Nanobody variants against a DUF779 domain-containing protein

The target is a DUF779 domain-containing protein from Microbacteriaceae.

Target sequence: MQHEDCSRVVMTRAAADVLRRVRADNGDVILHQSGGCCEGSTPLCVLAAHFVVAPADRLLGSVLDGVDADARPTPVWISFRQQEAWAHTQVVLDVVPSDGLGYSLEGDLGFAFVSRARVFTPEELAAVAPAPSRQQLEDGEAVAPVPVAPVDLSGPWVGLCSLP

Starting nanobody, numbered sequentially rather than by an antibody scheme: EVQLVESGGGLVQPGGSLTLSCAASGSLSSIQYVAWYRQAPGKKRELVAGISKGGRTKYMDSVKGRFTISRDNAKNSVYLQMNSLRAEDTAVYYCAALVLEDGGLYDYWGQGTLVTVSS

Predicted complex (target, then binder):
Amino acid sequence: MQHEDCSRVVMTRAAADVLRRVRADNGDVILHQSGGCCEGSTPLCVLAAHFVVAPADRLLGSVLDGVDADARPTPVWISFRQQEAWAHTQVVLDVVPSDGLGYSLEGDLGFAFVSRARVFTPEELAAVAPAPSRQQLEDGEAVAPVPVAPVDLSGPWVGLCSLP
Amino acid sequence: EVQLVESGGGLVQPGGSLTLSCAASGSLSSIQYVAWYRQAPGKKRELVAGISKGGRTKYMDSVKGRFTISRDNAKNSVYLQMNSLRAEDTAVYYCAALVLEDGGLYDYWGQGTLVTVSS
Repeated sequence: MQHEDCSRVVMTRAAADVLRRVRADNGDVILHQSGGCCEGSTPLCVLAAHFVVAPADRLLGSVLDGVDADARPTPVWISFRQQEAWAHTQVVLDVVPSDGLGYSLEGDLGFAFVSRARVFTPEELAAVAPAPSRQQLEDGEAVAPVPVAPVDLSGPWVGLCSLP
Repeated sequence: EVQLVESGGGLVQPGGSLTLSCAASGSLSSIQYVAWYRQAPGKKRELVAGISKGGRTKYMDSVKGRFTISRDNAKNSVYLQMNSLRAEDTAVYYCAALVLEDGGLYDYWGQGTLVTVSS
């Protein structure tokens, strides 16, 4: 039986739709999750050219901004310290209406990305790969996770790993 | 369902001004984001200016300082005040609304209004 990759990050369909519009209006972006534990911190969406990903930052994965052939991946980075704090949880990126506070690009559209946390089951945790550092990826010592399609938000738990 | 109707386009001399209006069929206060886009012949459609329900605005660099987007919930309308117009501002201008509903983000577009800047 073949195990499919279990992603450390997924994105809801609503968040992916907002992300697609942000990219259409601004160009290439990244998402960077830092600070906080399971709540209270907002992932930052910024132009890729305007943000320096640190060598120790970890790539949680890439999220597709749709399910169609035109969907494009966006990398989701996390600081080393935050990854240690969240090692047992899947990051579920979602979106809510917002008054446009902060520097994140989706604020221009009146939204805010939010991170939700889902605790991996023991089976999922055994299947999920470690998040590689930027330095490991550049040195060829790790392989980037396969980009993942958006998930539908149908309850408190969405974006489960595909396991046989 | 949202219907948008643009008006205010026309022919204007360089340095002139125009005000574009975008009237919404539904309550504007329930629409999270409205933006003006433009498309010149042979070019891709581009964002000109946008305004969120909370009043946050964004402008493309080439129009910053010359164009002002505003919204008036009482009149159910969004406006684009265009000053110091240049030949390169010639385009069809479209109003678009973004609505976040169950199942995703939906775009609603007007039919467009032509702005020609020429001597």

All the structures here are predicted, and every effect on binding is computed from them rather than measured.

1. We begin with Q32A, in the nanobody's CDR1, and the variant is predicted to bind worse. In the starting design, Q32 hydrogen bonds to the backbone of target G110 and rests against target F111. With alanine, the calculation cannot place the nanobody reliably. A lone methyl group probably offers too little reach and no polar group for this spot. The starting design remains the incumbent, the best design so far and the basis for the next edit.

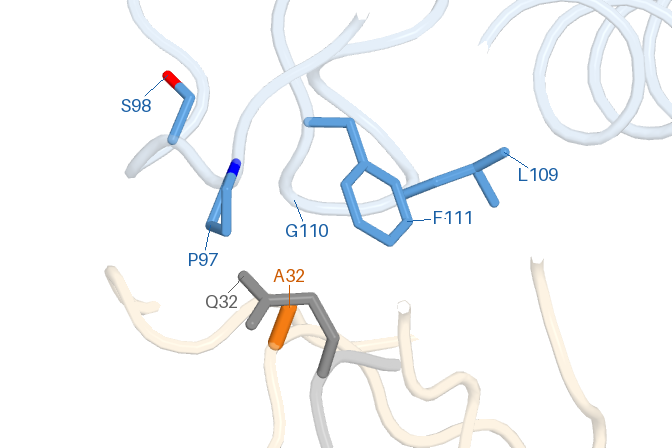
Q32A near target G110 and F111, with the old side chain in gray, the new one in orange and target residues in blue. These views use one predicted model apiece and draw its polar contacts as dashes; the text goes by what most predictions agree on, which may be fewer bonds.

2. Next is S52T, in CDR2, which the calculation favors. Serine only grazes target D108, L109 and G110, whereas threonine settles against L109 and G110. Threonine keeps the hydroxyl and adds a methyl group, so a likely explanation is that it fills a small gap at little cost in polarity. T52 becomes part of the incumbent.

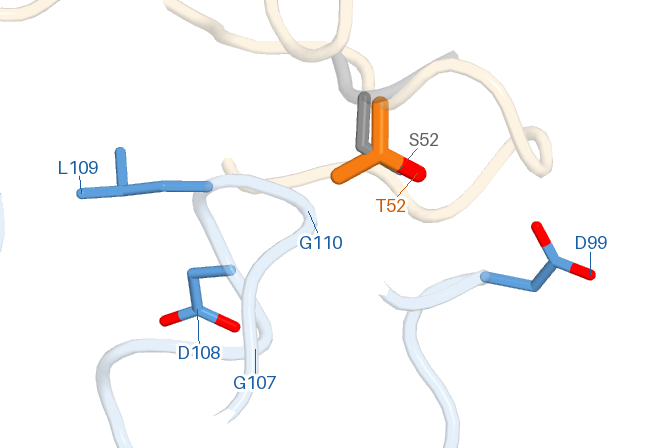
S52T beside target D108, L109 and G110.

3. Staying in CDR2, we come to K58F. Predicted affinity is far lower. The incumbent's lysine hydrogen bonds to target N26 and lies against target D108, with which it forms a salt bridge. The variant has no dependable binding pose, so we can only infer that a bulky, nonpolar ring is a poor match for this polar patch. K58 stays.

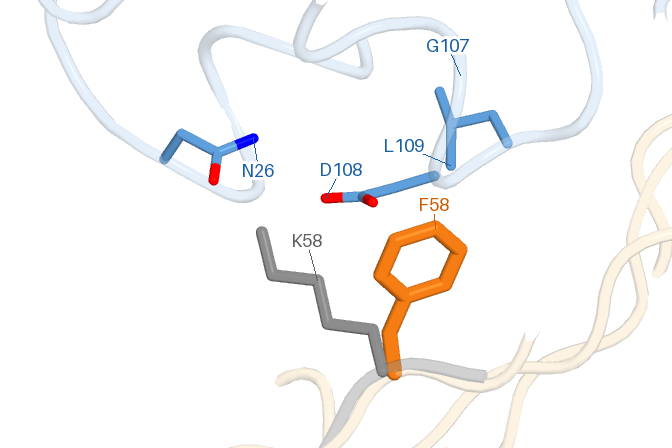
K58F with target N26, D108 and L109.

4. The CDR1 edit Y33D is strongly disfavored by the calculation. Y33 lies against target D108 and L109, and with aspartate there the complex can no longer be modelled with confidence. The edit removes a broad packing surface and brings a negative charge toward the already acidic D108. Either could account for the loss, and the incumbent keeps its tyrosine.

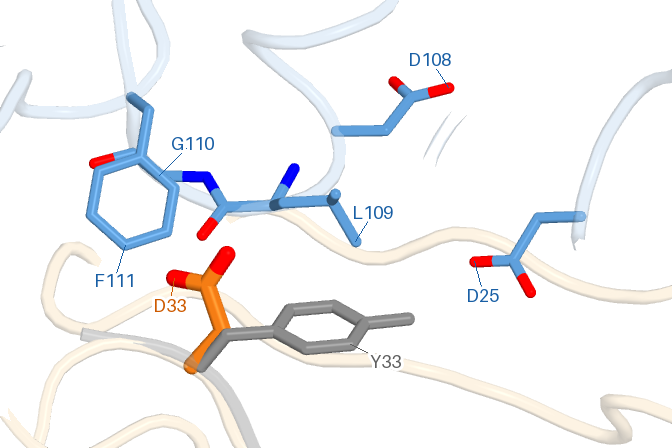
Y33D with target D25, D108 and L109.

5. Back at binder position 32, Q32L is predicted to be very harmful. In the present incumbent, the glutamine's one steady contact is with target F111. Leucine might seem a natural partner for that aromatic ring, yet the variant finds no convincing pose. This suggests that the position needs something hydrophobicity cannot supply, perhaps a polar tip beside the target's backbone. The edit is dropped.

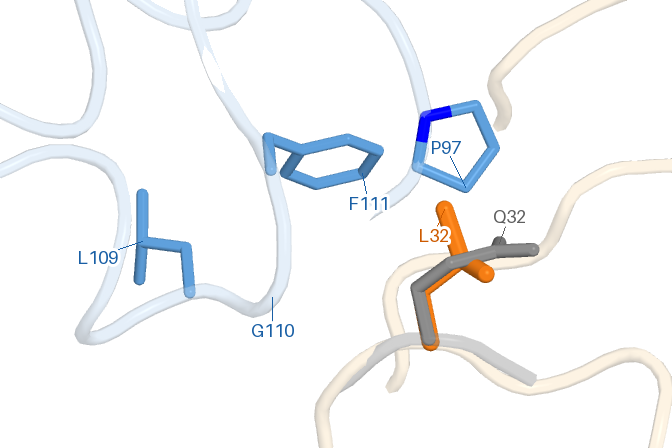
Q32L near target P97, G110 and F111.

6. This trial pairs Q32E in CDR1 with L100G in CDR3, and the variant is predicted to bind far worse. In the incumbent, both binder residues touch target F111, and L100 also reaches target P97. After the edits, the nanobody's placement is uncertain. Glutamate puts a charge beside a nonpolar patch, while glycine removes a side chain that covered it and may loosen the loop. We cannot divide the blame between them, and neither is kept.

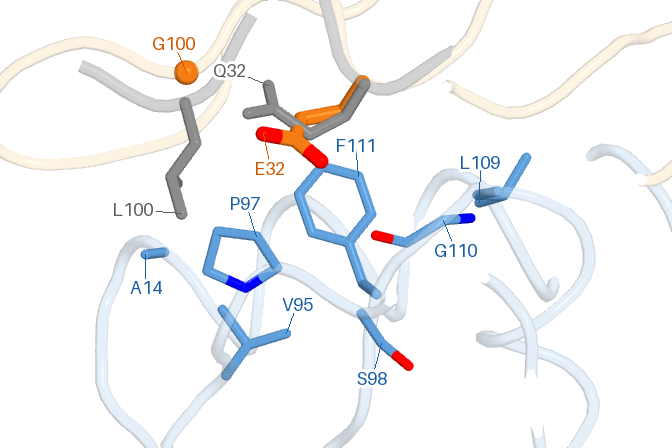
Q32E and L100G with target V95, P97, G110 and F111.

7. With Q32V, predicted affinity falls far below the incumbent's. Glutamine's contact with target F111 gives way to a complex too uncertain to interpret. Valine is short, nonpolar and branched close to the backbone. Taken with alanine and leucine, it suggests that aliphatic side chains suit this position poorly across a range of sizes. Q32 is retained.

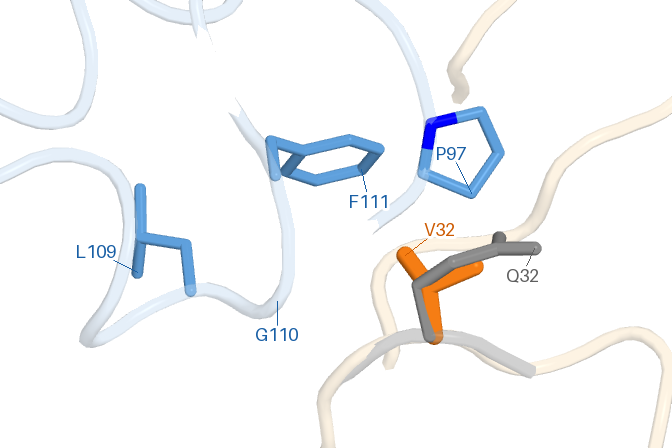
Q32V alongside target P97, G110 and F111.

8. Now consider L98D, in CDR3. The calculation disfavors it by a wide margin. The leucine sits against target R21 and L109. One could imagine an aspartate pairing with that arginine, but no trustworthy pose emerges to support the idea. The cost may lie in stripping water from a carboxylate beside the nonpolar L109, while giving up the leucine's packing. The incumbent is unchanged.

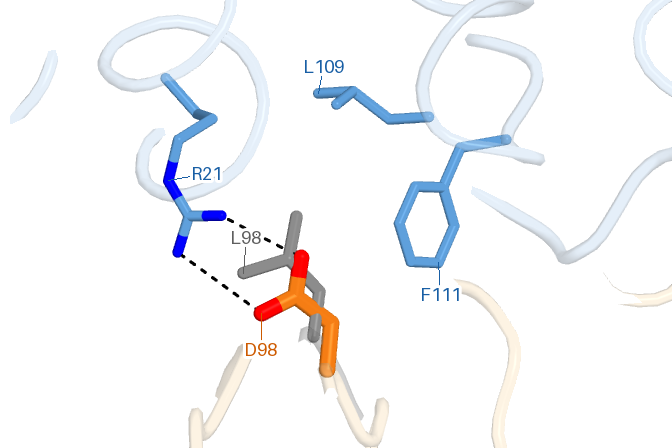
L98D with target R21, L109 and F111.

9. Two CDR3 edits come together, E101R and D107E, and the pair is predicted to be helpful. Binder position 101 has no lasting contact with the target as either residue, and position 107 forms a salt bridge to target R21 both before and after. Meanwhile, R21 loses its hydrogen bond with binder Y37 and its packing with binder L98. These contacts do not explain the gain. Glutamate's longer reach or the loop's altered charge might matter, but neither edit is tested alone. Both are carried forward.

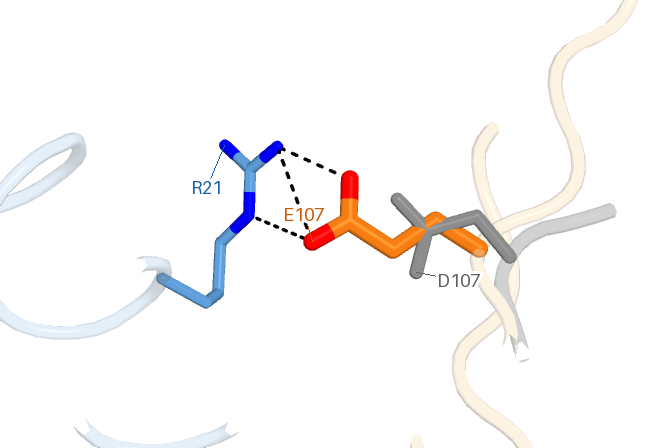
D107E with target R21.

10. Also in CDR3, Y106T raises predicted affinity. Neither tyrosine nor threonine touches the target steadily, but contacts appear elsewhere. Binder Q32 regains its hydrogen bond to the backbone of target G110 and now packs against that residue, and the framework's Y37 recovers its hydrogen bond to target R21. The effect thus looks indirect, perhaps because a smaller side chain lets CDR3 settle differently. This variant takes over as the incumbent.

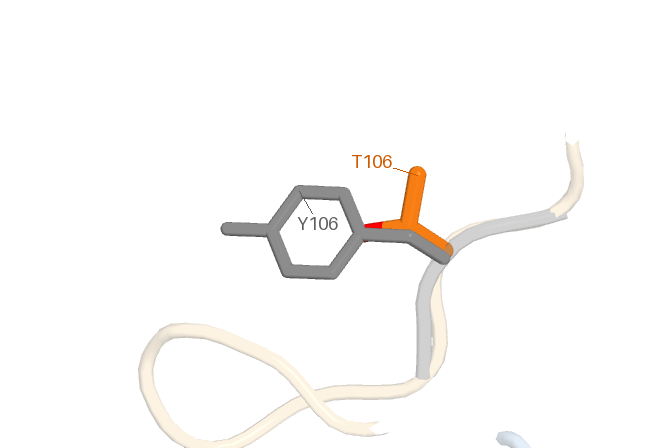
Y106T, with no target residue near enough to be drawn.

11. The CDR2 edits G54S and R56K together leave predicted affinity about where it was. G54 only brushes target D99, and serine adds a hydrogen bond to it. At binder position 56, lysine keeps the salt bridge to target D108. It gives up arginine's hydrogen bond to the backbone of target G100, as well as the packing against G107 and D108. A gain and a loss may be cancelling, or both may be small. Neither edit is adopted.

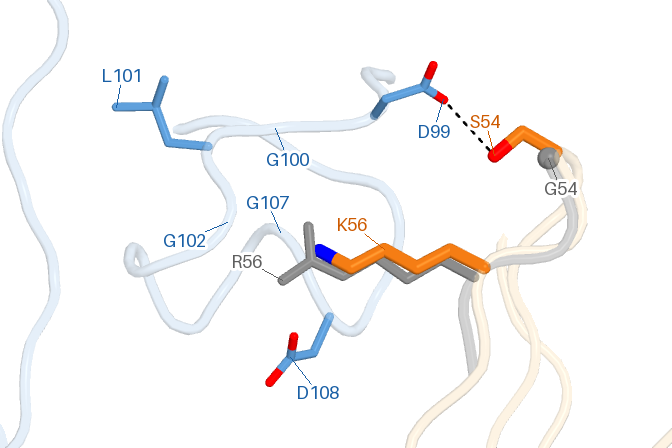
G54S and R56K with target D99, G100, G107 and D108.

12. Combining Y33V in CDR1 with L105I in CDR3 gives a variant predicted to bind worse. Valine still touches target L109 but loses tyrosine's contact with D108. Isoleucine does what leucine did, packing against target D17, V18 and F111 while its backbone hydrogen bonds to D17. Elsewhere, binder R56 moves its hydrogen bond from the backbone of target G100 to that of L101, and binder L98 regains contact with target R21. The smaller side chain at 33 is a plausible cause, though this trial alone cannot separate the edits. The incumbent stands.

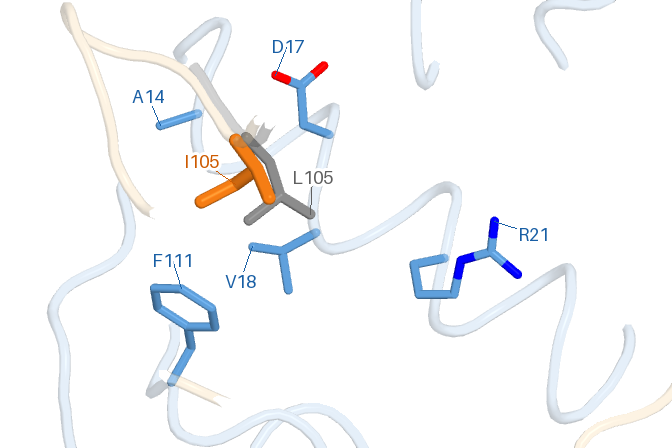
L105I with target D17, V18 and F111.

13. On its own, L105I is predicted to be harmless, with no clear benefit. Isoleucine preserves leucine's contacts and adds one with target A14. Binder Q32 picks up target P97, while binder L100 loses target F111. The site seems to accept either shape of this hydrophobic side chain, which points to Y33V as the likely source of the previous trial's loss. The incumbent keeps L105.

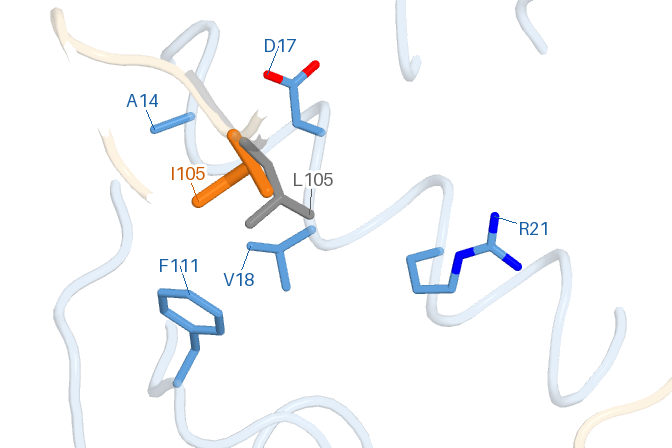
L105I among target A14, D17, V18 and F111.

14. At the same position, L105K is predicted to bind far worse. Leucine lies against target D17, V18 and F111, whereas the lysine variant cannot be positioned with any assurance. Although D17 offers an opposite charge, V18 and F111 are nonpolar, and burying an ammonium group against them probably costs more than an ion pair could repay. That reading also fits the tolerance for isoleucine. The edit is discarded.

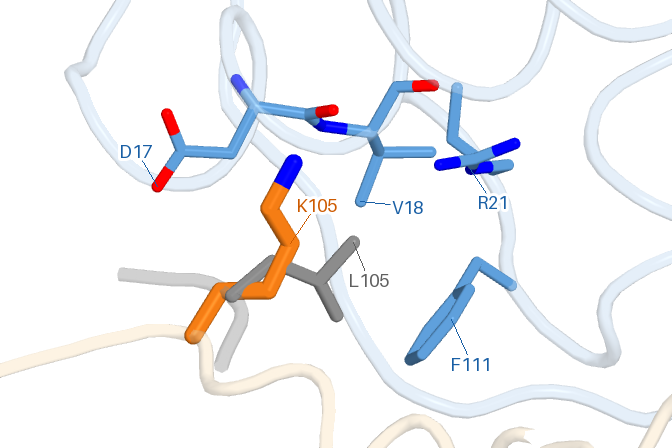
L105K with target D17, V18, R21 and F111.

15. Next, Q32H in CDR1 comes with K58N in CDR2, and the calculation neither favors nor disfavors the pair. Histidine loses glutamine's contacts with target G110 but packs against P97 and F111. Asparagine stays against target D108, without the salt bridge or the hydrogen bond to N26. Two hydrogen bonds from the binder's backbone also go, from D102 to target R13 and from G103 to target A14. The contacts do not explain why so many losses cost so little. Both new residues are polar, which may set them apart from the nonpolar replacements tried at these positions. The incumbent stays as it is.

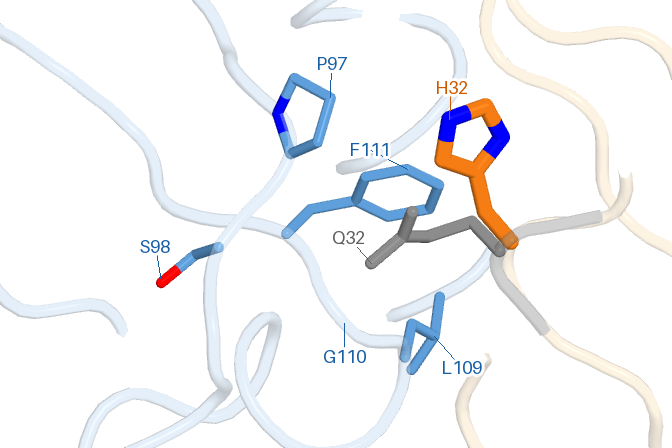
Q32H near target P97, G110 and F111.

16. The CDR2 edit G54Y is predicted to make little difference to binding. Where glycine hardly meets target D99, tyrosine lies against S98, D99 and G110 and hydrogen bonds to the backbone of S98. Binder Q32 also gains contact with target P97. There appears to be room for a ring here, but added contacts need not raise predicted affinity, perhaps because they come at the price of glycine's backbone freedom. G54 is kept.

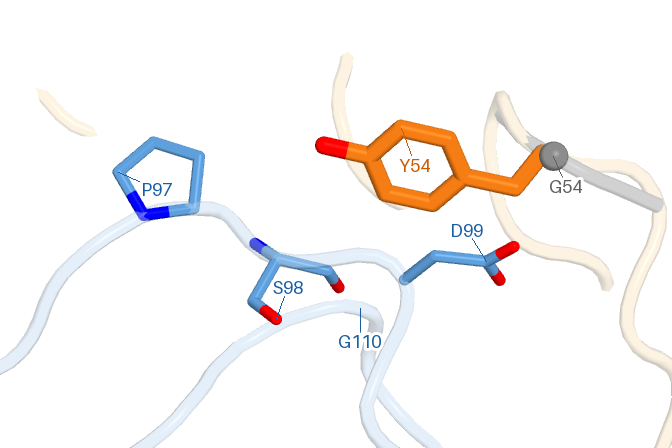
G54Y with target S98, D99 and G110.

The best design overall is the incumbent from trial 10, which carries S52T, E101R, Y106T and D107E. It is predicted to bind far better than the starting nanobody, and its interface is modelled with confidence.

Final sequence: EVQLVESGGGLVQPGGSLTLSCAASGSLSSIQYVAWYRQAPGKKRELVAGITKGGRTKYMDSVKGRFTISRDNAKNSVYLQMNSLRAEDTAVYYCAALVLRDGGLTEYWGQGTLVTVSS

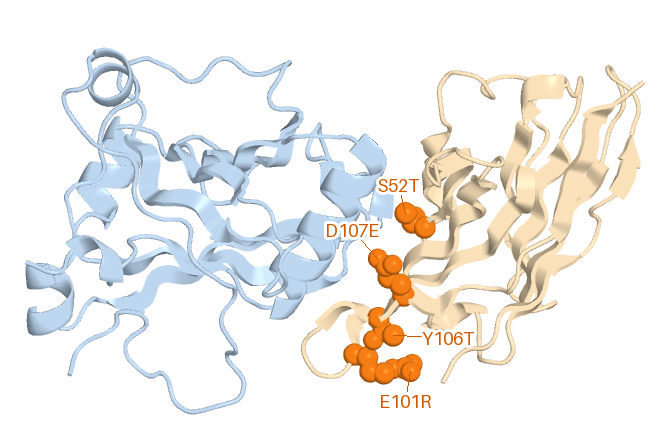
The whole final complex, with the target in pale blue, the binder in pale orange and the side chains that differ from the start as orange spheres.

So what does this target want from a binder? The predictions favor hydrophobic side chains in CDR3, with binder L98 against target L109, binder L100 against target V95, P97 and F111, and leucine or isoleucine at binder 105 against target D17, V18 and F111. In the final model, the loop's backbone hydrogen bonds to target R13, A14 and D17, and its acidic E107 pairs with target R21. The framework joins in, with Y37 hydrogen bonding to target R21 and D25, and L47 resting on D25.

Around target residues 107 to 111, the predictions favor a mix of packing and polarity from CDR1 and CDR2. On the binder, that means glutamine at 32, the broad ring of tyrosine at 33 and threonine at 52, with R56 and K58 facing target D108. Histidine at 32 with asparagine at 58 is tolerated as a pair, as is lysine at 56 with serine at 54. Residues outside the interface deserve attention too, since threonine at 106 is favored without any steady contact, while extra contacts from 54 bring no predicted gain.

The calculation disfavors aliphatic residues at binder 32, a small or acidic residue at 33, phenylalanine at 58, and the combination of Q32E and L100G. It also argues against trading hydrophobic packing for a charge, as with aspartate at 98 or lysine at 105, even when the target offers an opposite charge close by.